Shaping a nanobody against a Bacteroidota transposase

The target is a Bacteroidota transposase, possibly a single domain of it: MKNLHDTLIEITKLTTRIETNYPELYLYLDETPMTIPANNHPDIGIKAMKDYLETLKQLLKHHIETYKNKG

The starting binder is a nanobody (VHH): QVQLQESGGGLVQAGGSLRLSCAASGTDFRINMMGWYRQAPGKEREFVAAIINHVLKIYADSVKGRFTISRDNAKNTVYLQMNSLKPEDTAVYYCAVGIIDLETDTPPEYWGQGTQVTVSS

Computed backbone of the complex, before any changes:
Amino acid sequence: MKNLHDTLIEITKLTTRIETNYPELYLYLDETPMTIPANNHPDIGIKAMKDYLETLKQLLKHHIETYKNKG
Amino acid sequence: QVQLQESGGGLVQAGGSLRLSCAASGTDFRINMMGWYRQAPGKEREFVAAIINHVLKIYADSVKGRFTISRDNAKNTVYLQMNSLKPEDTAVYYCAVGIIDLETDTPPEYWGQGTQVTVSS
């Protein structure tokens, strides 16, 4: 029983890390709510969550690269 | 030991509104993830909404536009405003919280006792 709940945990950990270490990025995340589809087919809600997690990782990566390069 | 107290459930006519509350106590840690699940008779528990660190709100597609999750910044209390209720929303609604310890990958998971929401047609 690890699907949706485990992905939410990973998102929570990453957003907490971003809040602590990259507050400018955290403020941006406040303005981008995500909707998770609830349906009877497995994994669509989980897929949306995993896509969001990957988006967070890419946003953080690009933020760090921009911060490092532009000071 | 986190204790969760749900309130606000009840009987309401279709099209009506209810506001659920869940207060978390028994911890000094900031609670980073709070949310709501629901379970109708004979069905599996399903996700309704979550709020992560005040900045991320996640809704099941079936409730988007009708339900709003929020939390008190100074308290570990989460709310679910439910508008335009339908008979399909009839279920026991469970508060759920997670506490993220940055030193571990597996934060505790806590559930409330549930509050009954019944929407009559």

The target site combines a helical face, from L4 to T20, with a strand from M34 to A38 and nearby helices and loops. Numbering runs sequentially along each chain and follows no antibody scheme. Every structure and effect described here is computed rather than measured. The starting nanobody, which cannot be placed reliably on the target, is the first incumbent, meaning the best design so far.

Q: Can you tell me how predicted binding shifts, if at all, with M33G in CDR1?

A: It shifts downward, so methionine stays. Glycine removes the side chain and frees the backbone, but neither design docks convincingly, so contacts cannot explain the drop.

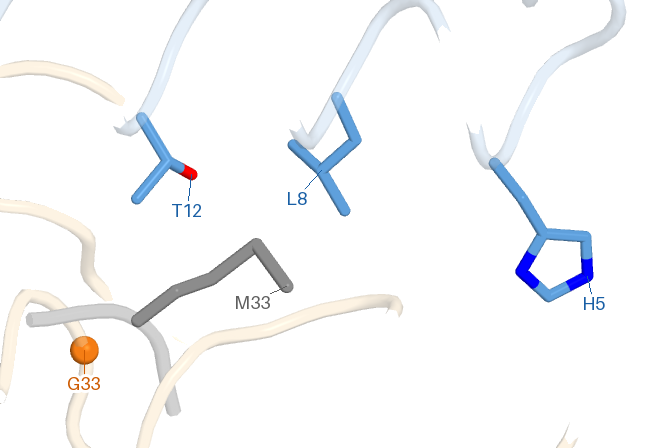
M33G is shown near target H5, L8 and T12, with the old side chain gray, the new residue orange and target residues blue. Each close-up shows one of several predicted models, with close polar atoms joined by dashes; only those that persist from model to model count as bonds in the text.

Q: Does N53V in CDR2 bring stronger predicted binding than the incumbent's?

A: Yes, far stronger, and this variant becomes the incumbent. Replacing the polar amide with a small hydrophobic side chain gives the nanobody a defined placement. Valine only grazes target T15, T16, E19 and Y26, so the benefit may be indirect, perhaps through loop shape.

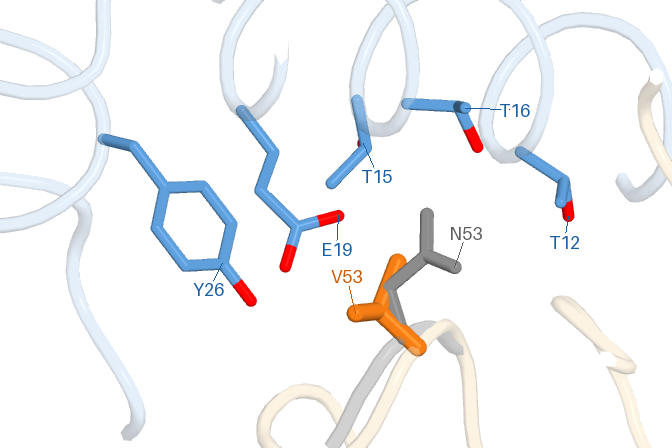
N53V is shown with target T15, T16, E19 and Y26.

Q: Is I52Y in CDR2, with I100Q and L102Q in CDR3, deleterious to modelled binding?

A: Yes, severely. In the incumbent, I52 rests against target I11, T12 and T15, I100 against T12, K13 and T16, and L102 against T16. The variant has no reliable placement. This helical face may prefer aliphatic partners, though no single substitution can be blamed.

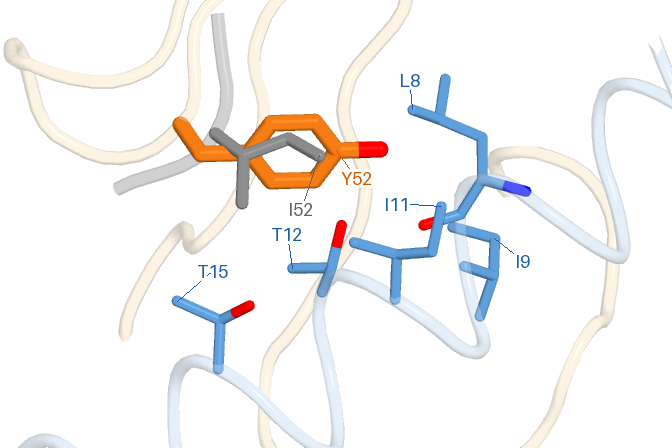
I52Y is laid onto the earlier design's pose, near target I11, T12 and T15.

Q: Relative to the incumbent, is the CDR1 variant N32T predicted to bind more tightly or more loosely?

A: Much more loosely. Asparagine hydrogen bonds to target T16, whereas threonine merely brushes T12 and T16, probably lacking the reach. The binder's I100 also loses target T16, and its E46 stops packing against target N39.

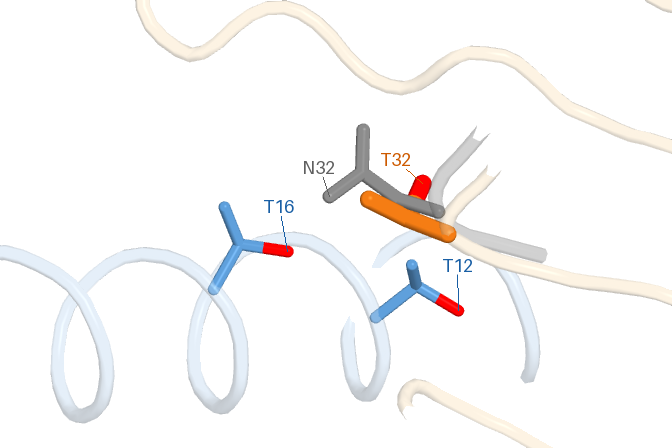
N32T is shown beside target T12 and T16.

Q: How does computed binding shift with N32D, I100V and P107F together?

A: It shifts sharply upward, and all three enter the incumbent. D32 keeps the hydrogen bond to target T16 and adds packing there. The smaller V100 still covers target T12, K13 and T16. In CDR3, F107 lies against target I9 and T12, where proline met I9 and K13, and the binder's D105 gains a salt bridge to target K13. The credit cannot be divided among the substitutions.

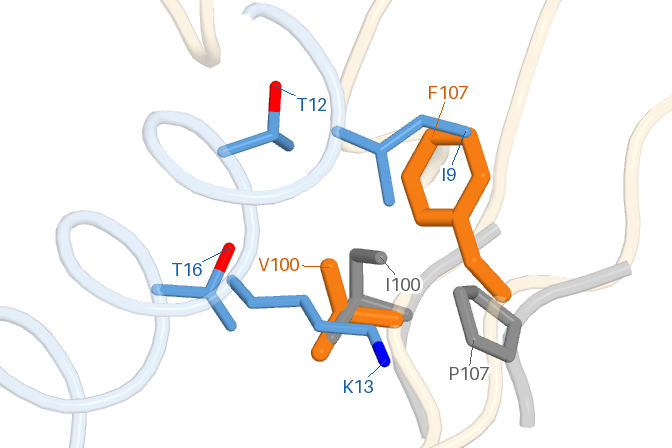
I100V and P107F are shown with target I9, T12, K13 and T16.

Q: Do I52A and I58L in CDR2 strengthen predicted binding?

A: No, it weakens greatly. Alanine keeps target T12 but loses I11 and T15. L58 retains target M34 and I36 and adds M49, while the binder's V55 and L56 gain packing too. Those gains may fail to offset a gap left over the helix.

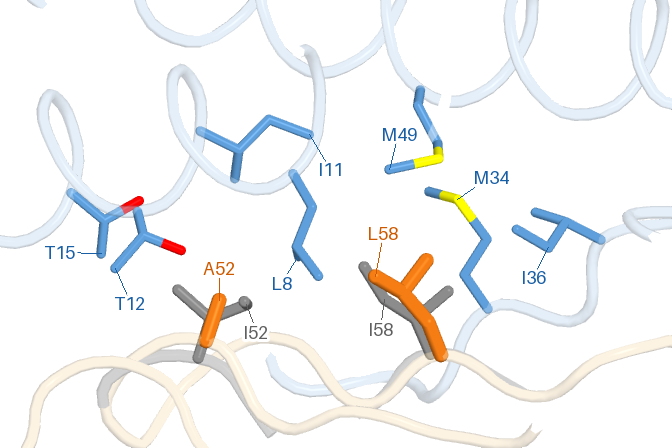
I52A and I58L are shown with target I11, T12, T15, M34, I36 and M49.

Q: Are H54R in CDR2 and F107I deleterious to modelled binding?

A: Yes, strongly. Arginine forms a salt bridge with target E19, which histidine hardly reaches, and I107 adds target K13 to I9 and T12. However, the binder's D32 and E46 lose hydrogen bonds to target T16 and N39, and its I52 leaves target T15. These losses plausibly outweigh the new charge pair.

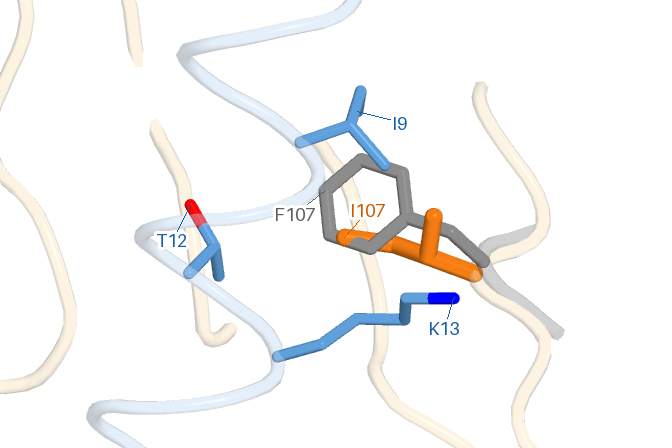
F107I is shown with target I9, T12 and K13.

Q: Is the variant with V55I and Y59W in CDR2, plus F107L, expected to be a tighter or a looser binder?

A: Far looser. I55 meets target Y26, L29 and D30 instead of Y26 and E31, and L107 adds target K13. Y59 packs against target P33 and makes backbone hydrogen bonds with M34 and I36, whereas tryptophan only skims T35 and I36. Lost strand pairing is a likely cause, though it is not isolated.

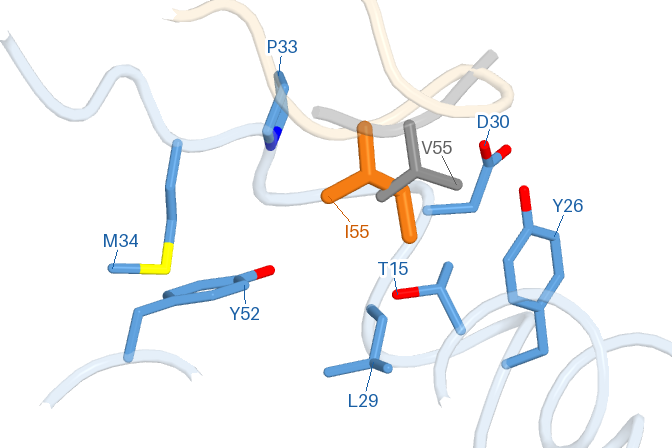
V55I is shown with target Y26, L29 and D30.

Q: Which way, if any, does predicted binding move with V55T and V100L?

A: Steeply downward. The more polar T55 keeps target Y26 but loses E31, and L100 keeps target K13 and T16 but loses T12. The binder's L102 also comes away from target R17 and T20. Leucine may unseat CDR3, although threonine could share the blame.

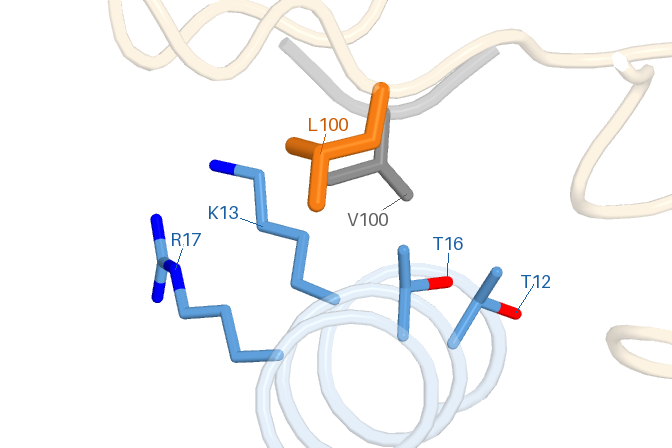
V100L is shown with target T12, K13, T16 and R17.

Q: Do T106D and F107W in CDR3 bring stronger computed binding?

A: No; it roughly matches that of the incumbent, which stays. Either residue at binder position 106 makes only glancing contact with target K13. Tryptophan keeps target I9 and T12 and adds K13, suggesting room for a larger ring.

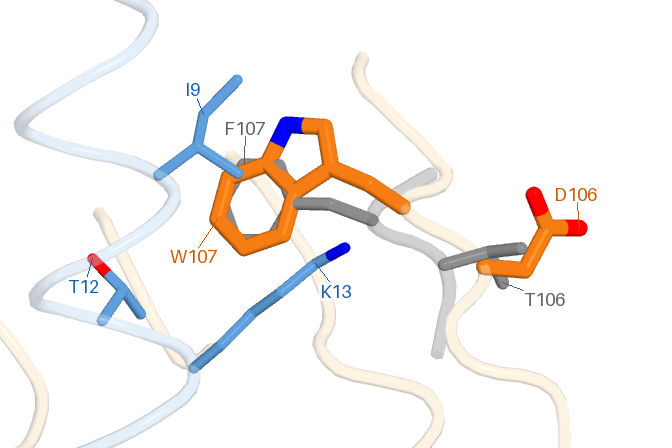
T106D and F107W are shown with target I9, T12 and K13.

Q: Are I58V and Y59E deleterious to predicted binding?

A: No; they are advantageous together, and both join the incumbent. V58 contacts target I36 and M49 rather than M34 and I36. E59 packs against target T35, and its backbone bonds to I36 and A38, where tyrosine's bonded to M34 and I36. The binder's framework residues E46 and F47 pick up target N40 while giving up N39 and I36. The gain may come from better alignment along the strand.

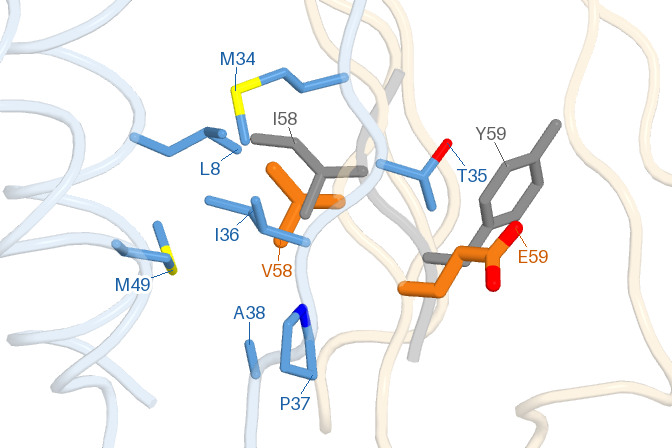
I58V and Y59E are shown with target M34, T35, I36, A38 and M49.

Q: Relative to this incumbent, is I52V modelled as tighter or looser?

A: Neither, so isoleucine stays. It contacts target L8, I11, T12 and T15, while valine, one carbon smaller, keeps T12 and T15. The additional reach appears dispensable.

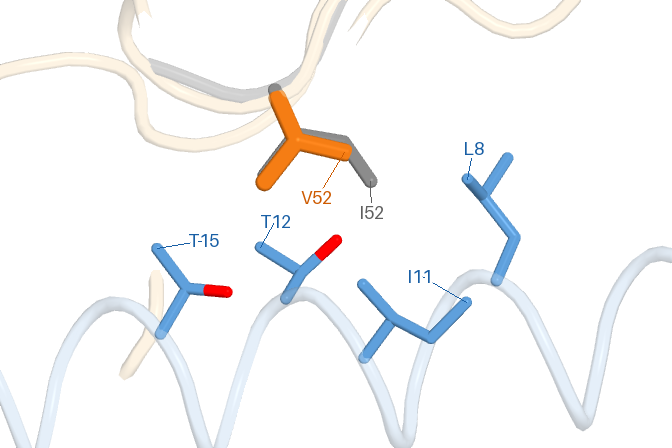
I52V is shown with target L8, I11, T12 and T15.

Q: Can you say how predicted binding shifts with M33F?

A: It shifts downward. Methionine lies against target L8 and T12, whereas phenylalanine meets H5 and L8. The binder's A50 loses target L8, and its E109 stops packing against target H5. A rigid ring probably fits here less well than a flexible chain.

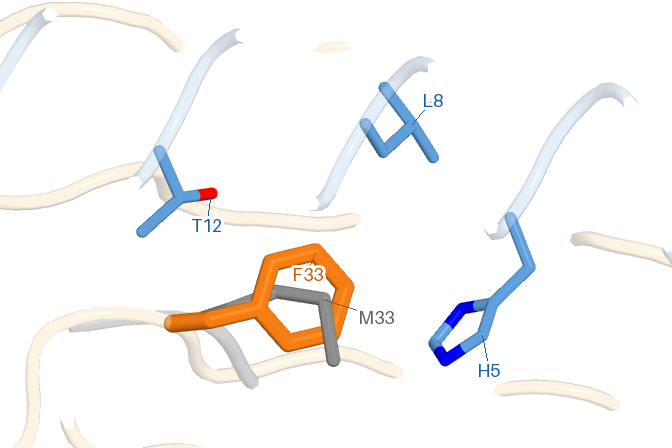
M33F is shown with target H5, L8 and T12.

Q: Does L56I in CDR2 produce stronger modelled binding?

A: No, it weakens greatly. Leucine nestles among target I11, M34, I36 and Y52, between the helices and the strand. Isoleucine keeps Y52 but otherwise moves to T15 and L29, and the binder's D32 loses its hydrogen bond to target T16. As the two side chains are isomers, the branching position seems to matter.

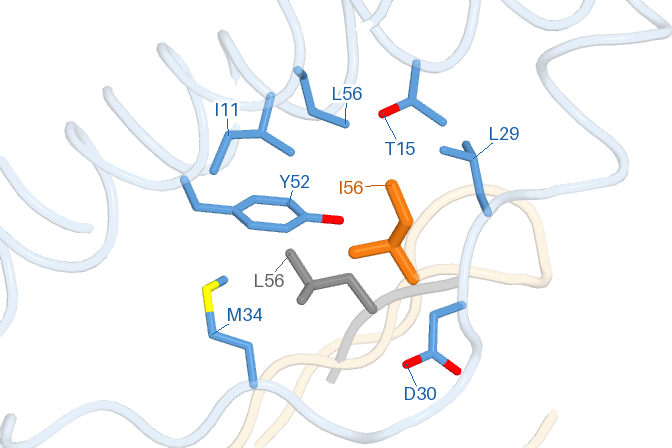
The binder's L56I is shown with target I11, T15, L29, M34 and Y52.

Q: Is I52L deleterious to computed binding?

A: Yes, severely. Leucine holds only target T12, giving up L8, I11 and T15, and the binder's D32 detaches from target T16. Since valine is tolerated, this position appears to favor beta branching, a fork right next to the backbone.

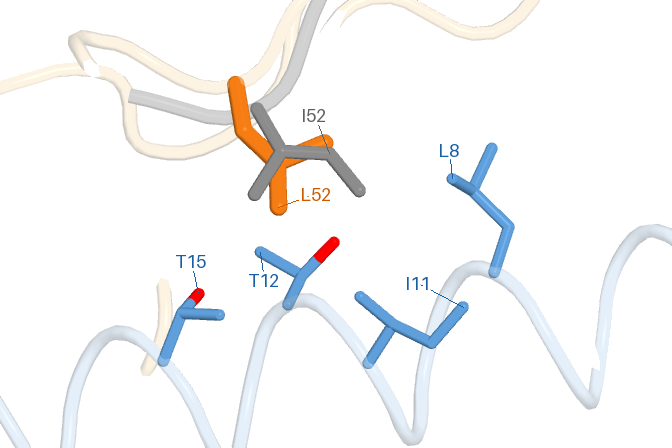
I52L is shown with target L8, I11, T12 and T15.

Q: Is L56I combined with F107Y predicted to bind more tightly or more loosely?

A: Much more loosely. Tyrosine preserves phenylalanine's contacts with target I9 and T12, but I56 again abandons target I11, M34 and I36. L56I alone is very costly, so this says little about tyrosine.

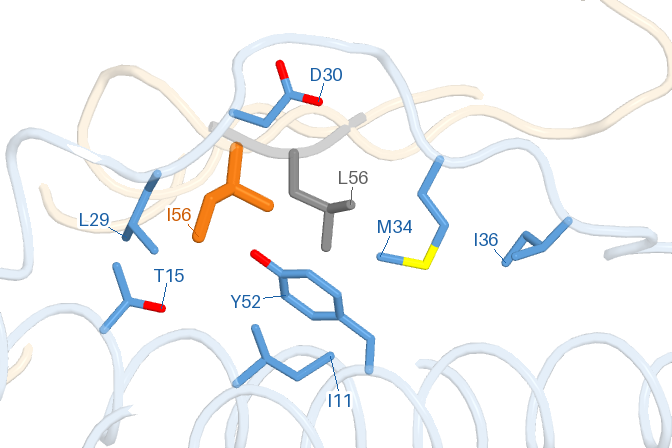
L56I is shown with target I11, T15, M34, I36 and Y52.

Q: How does modelled binding respond to A50I, L56M and K57I in CDR2?

A: It falls sharply. I50 has scant contact with target L8, against which alanine packs. M56 keeps target I11, I36 and Y52 but loses M34, while I57 preserves lysine's backbone bonds to target M34 and I36. The binder's D32 again loses target T16. Added bulk at position 50 may displace the binder, but the effects cannot be separated.

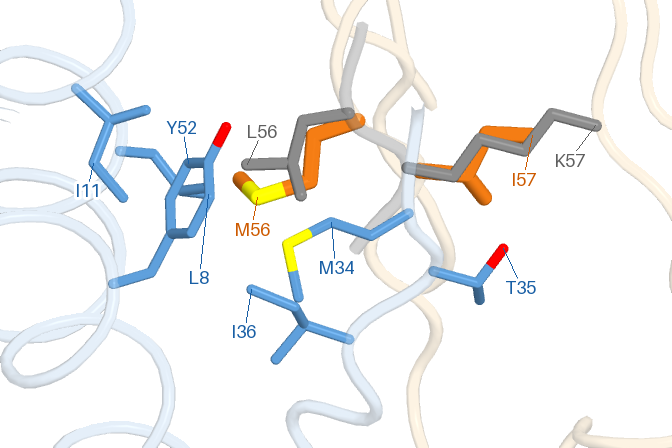
L56M and K57I are shown with target I11, M34, T35, I36 and Y52.

Q: Do I52W, V55F and L102Y bring stronger predicted binding than the incumbent's?

A: No, far weaker. In the incumbent, I52 sits on the target's helical face, V55 against target Y26, L29 and D30, and L102 against target T16, R17 and T20. With aromatics at all three, no dependable placement emerges. Crowding is plausible, but there are no contacts to confirm it.

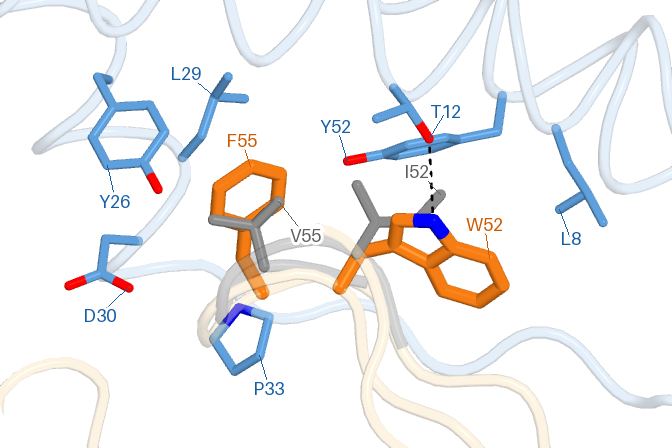
I52W and V55F are shown with target L8, T12, Y26, L29 and D30.

The best design overall carries N32D, N53V, I58V, Y59E, I100V and P107F. It has a confidently modelled interface and is predicted to bind far better than the start.

Its sequence is: QVQLQESGGGLVQAGGSLRLSCAASGTDFRIDMMGWYRQAPGKEREFVAAIIVHVLKVEADSVKGRFTISRDNAKNTVYLQMNSLKPEDTAVYYCAVGIVDLETDTFPEYWGQGTQVTVSS

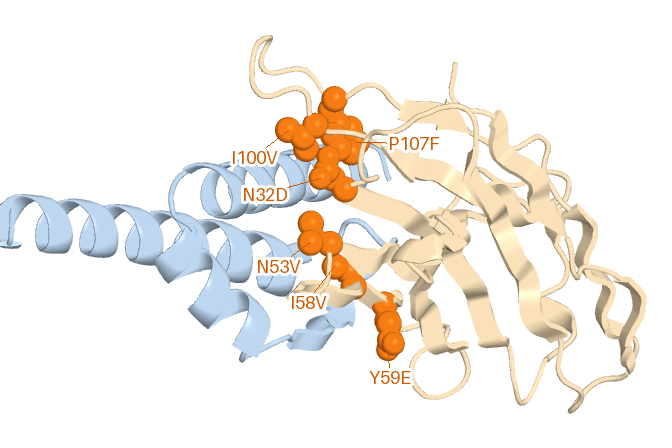
The whole final complex is shown with the target pale blue, the binder pale orange and side chains that differ from the start as orange spheres.

Along the target's helical face, the predictions favor closely fitted hydrophobic side chains on the binder: methionine at 33, isoleucine or valine at 52, and valine over asparagine at 53. V100, L102 and an aromatic ring at 107 extend this surface, though these positions vary only in combinations. Polar contacts border it, with the binder's D32 hydrogen bonding to target T16, its R30 pairing with target E19, and its D105 with target K13 and R17.

Along the target's strand, the predictions favor backbone pairing through binder positions 55, 57, 59 and 61, with leucine at 56 and the V58 and E59 pair. They disfavor glycine or phenylalanine at 33, threonine at 32, leucine at 52, isoleucine at 56, and several polar or bulky replacements of the aliphatic contacts at once. New contacts elsewhere do not appear to compensate for losing the hydrogen bond to target T16 or the pairing with the strand.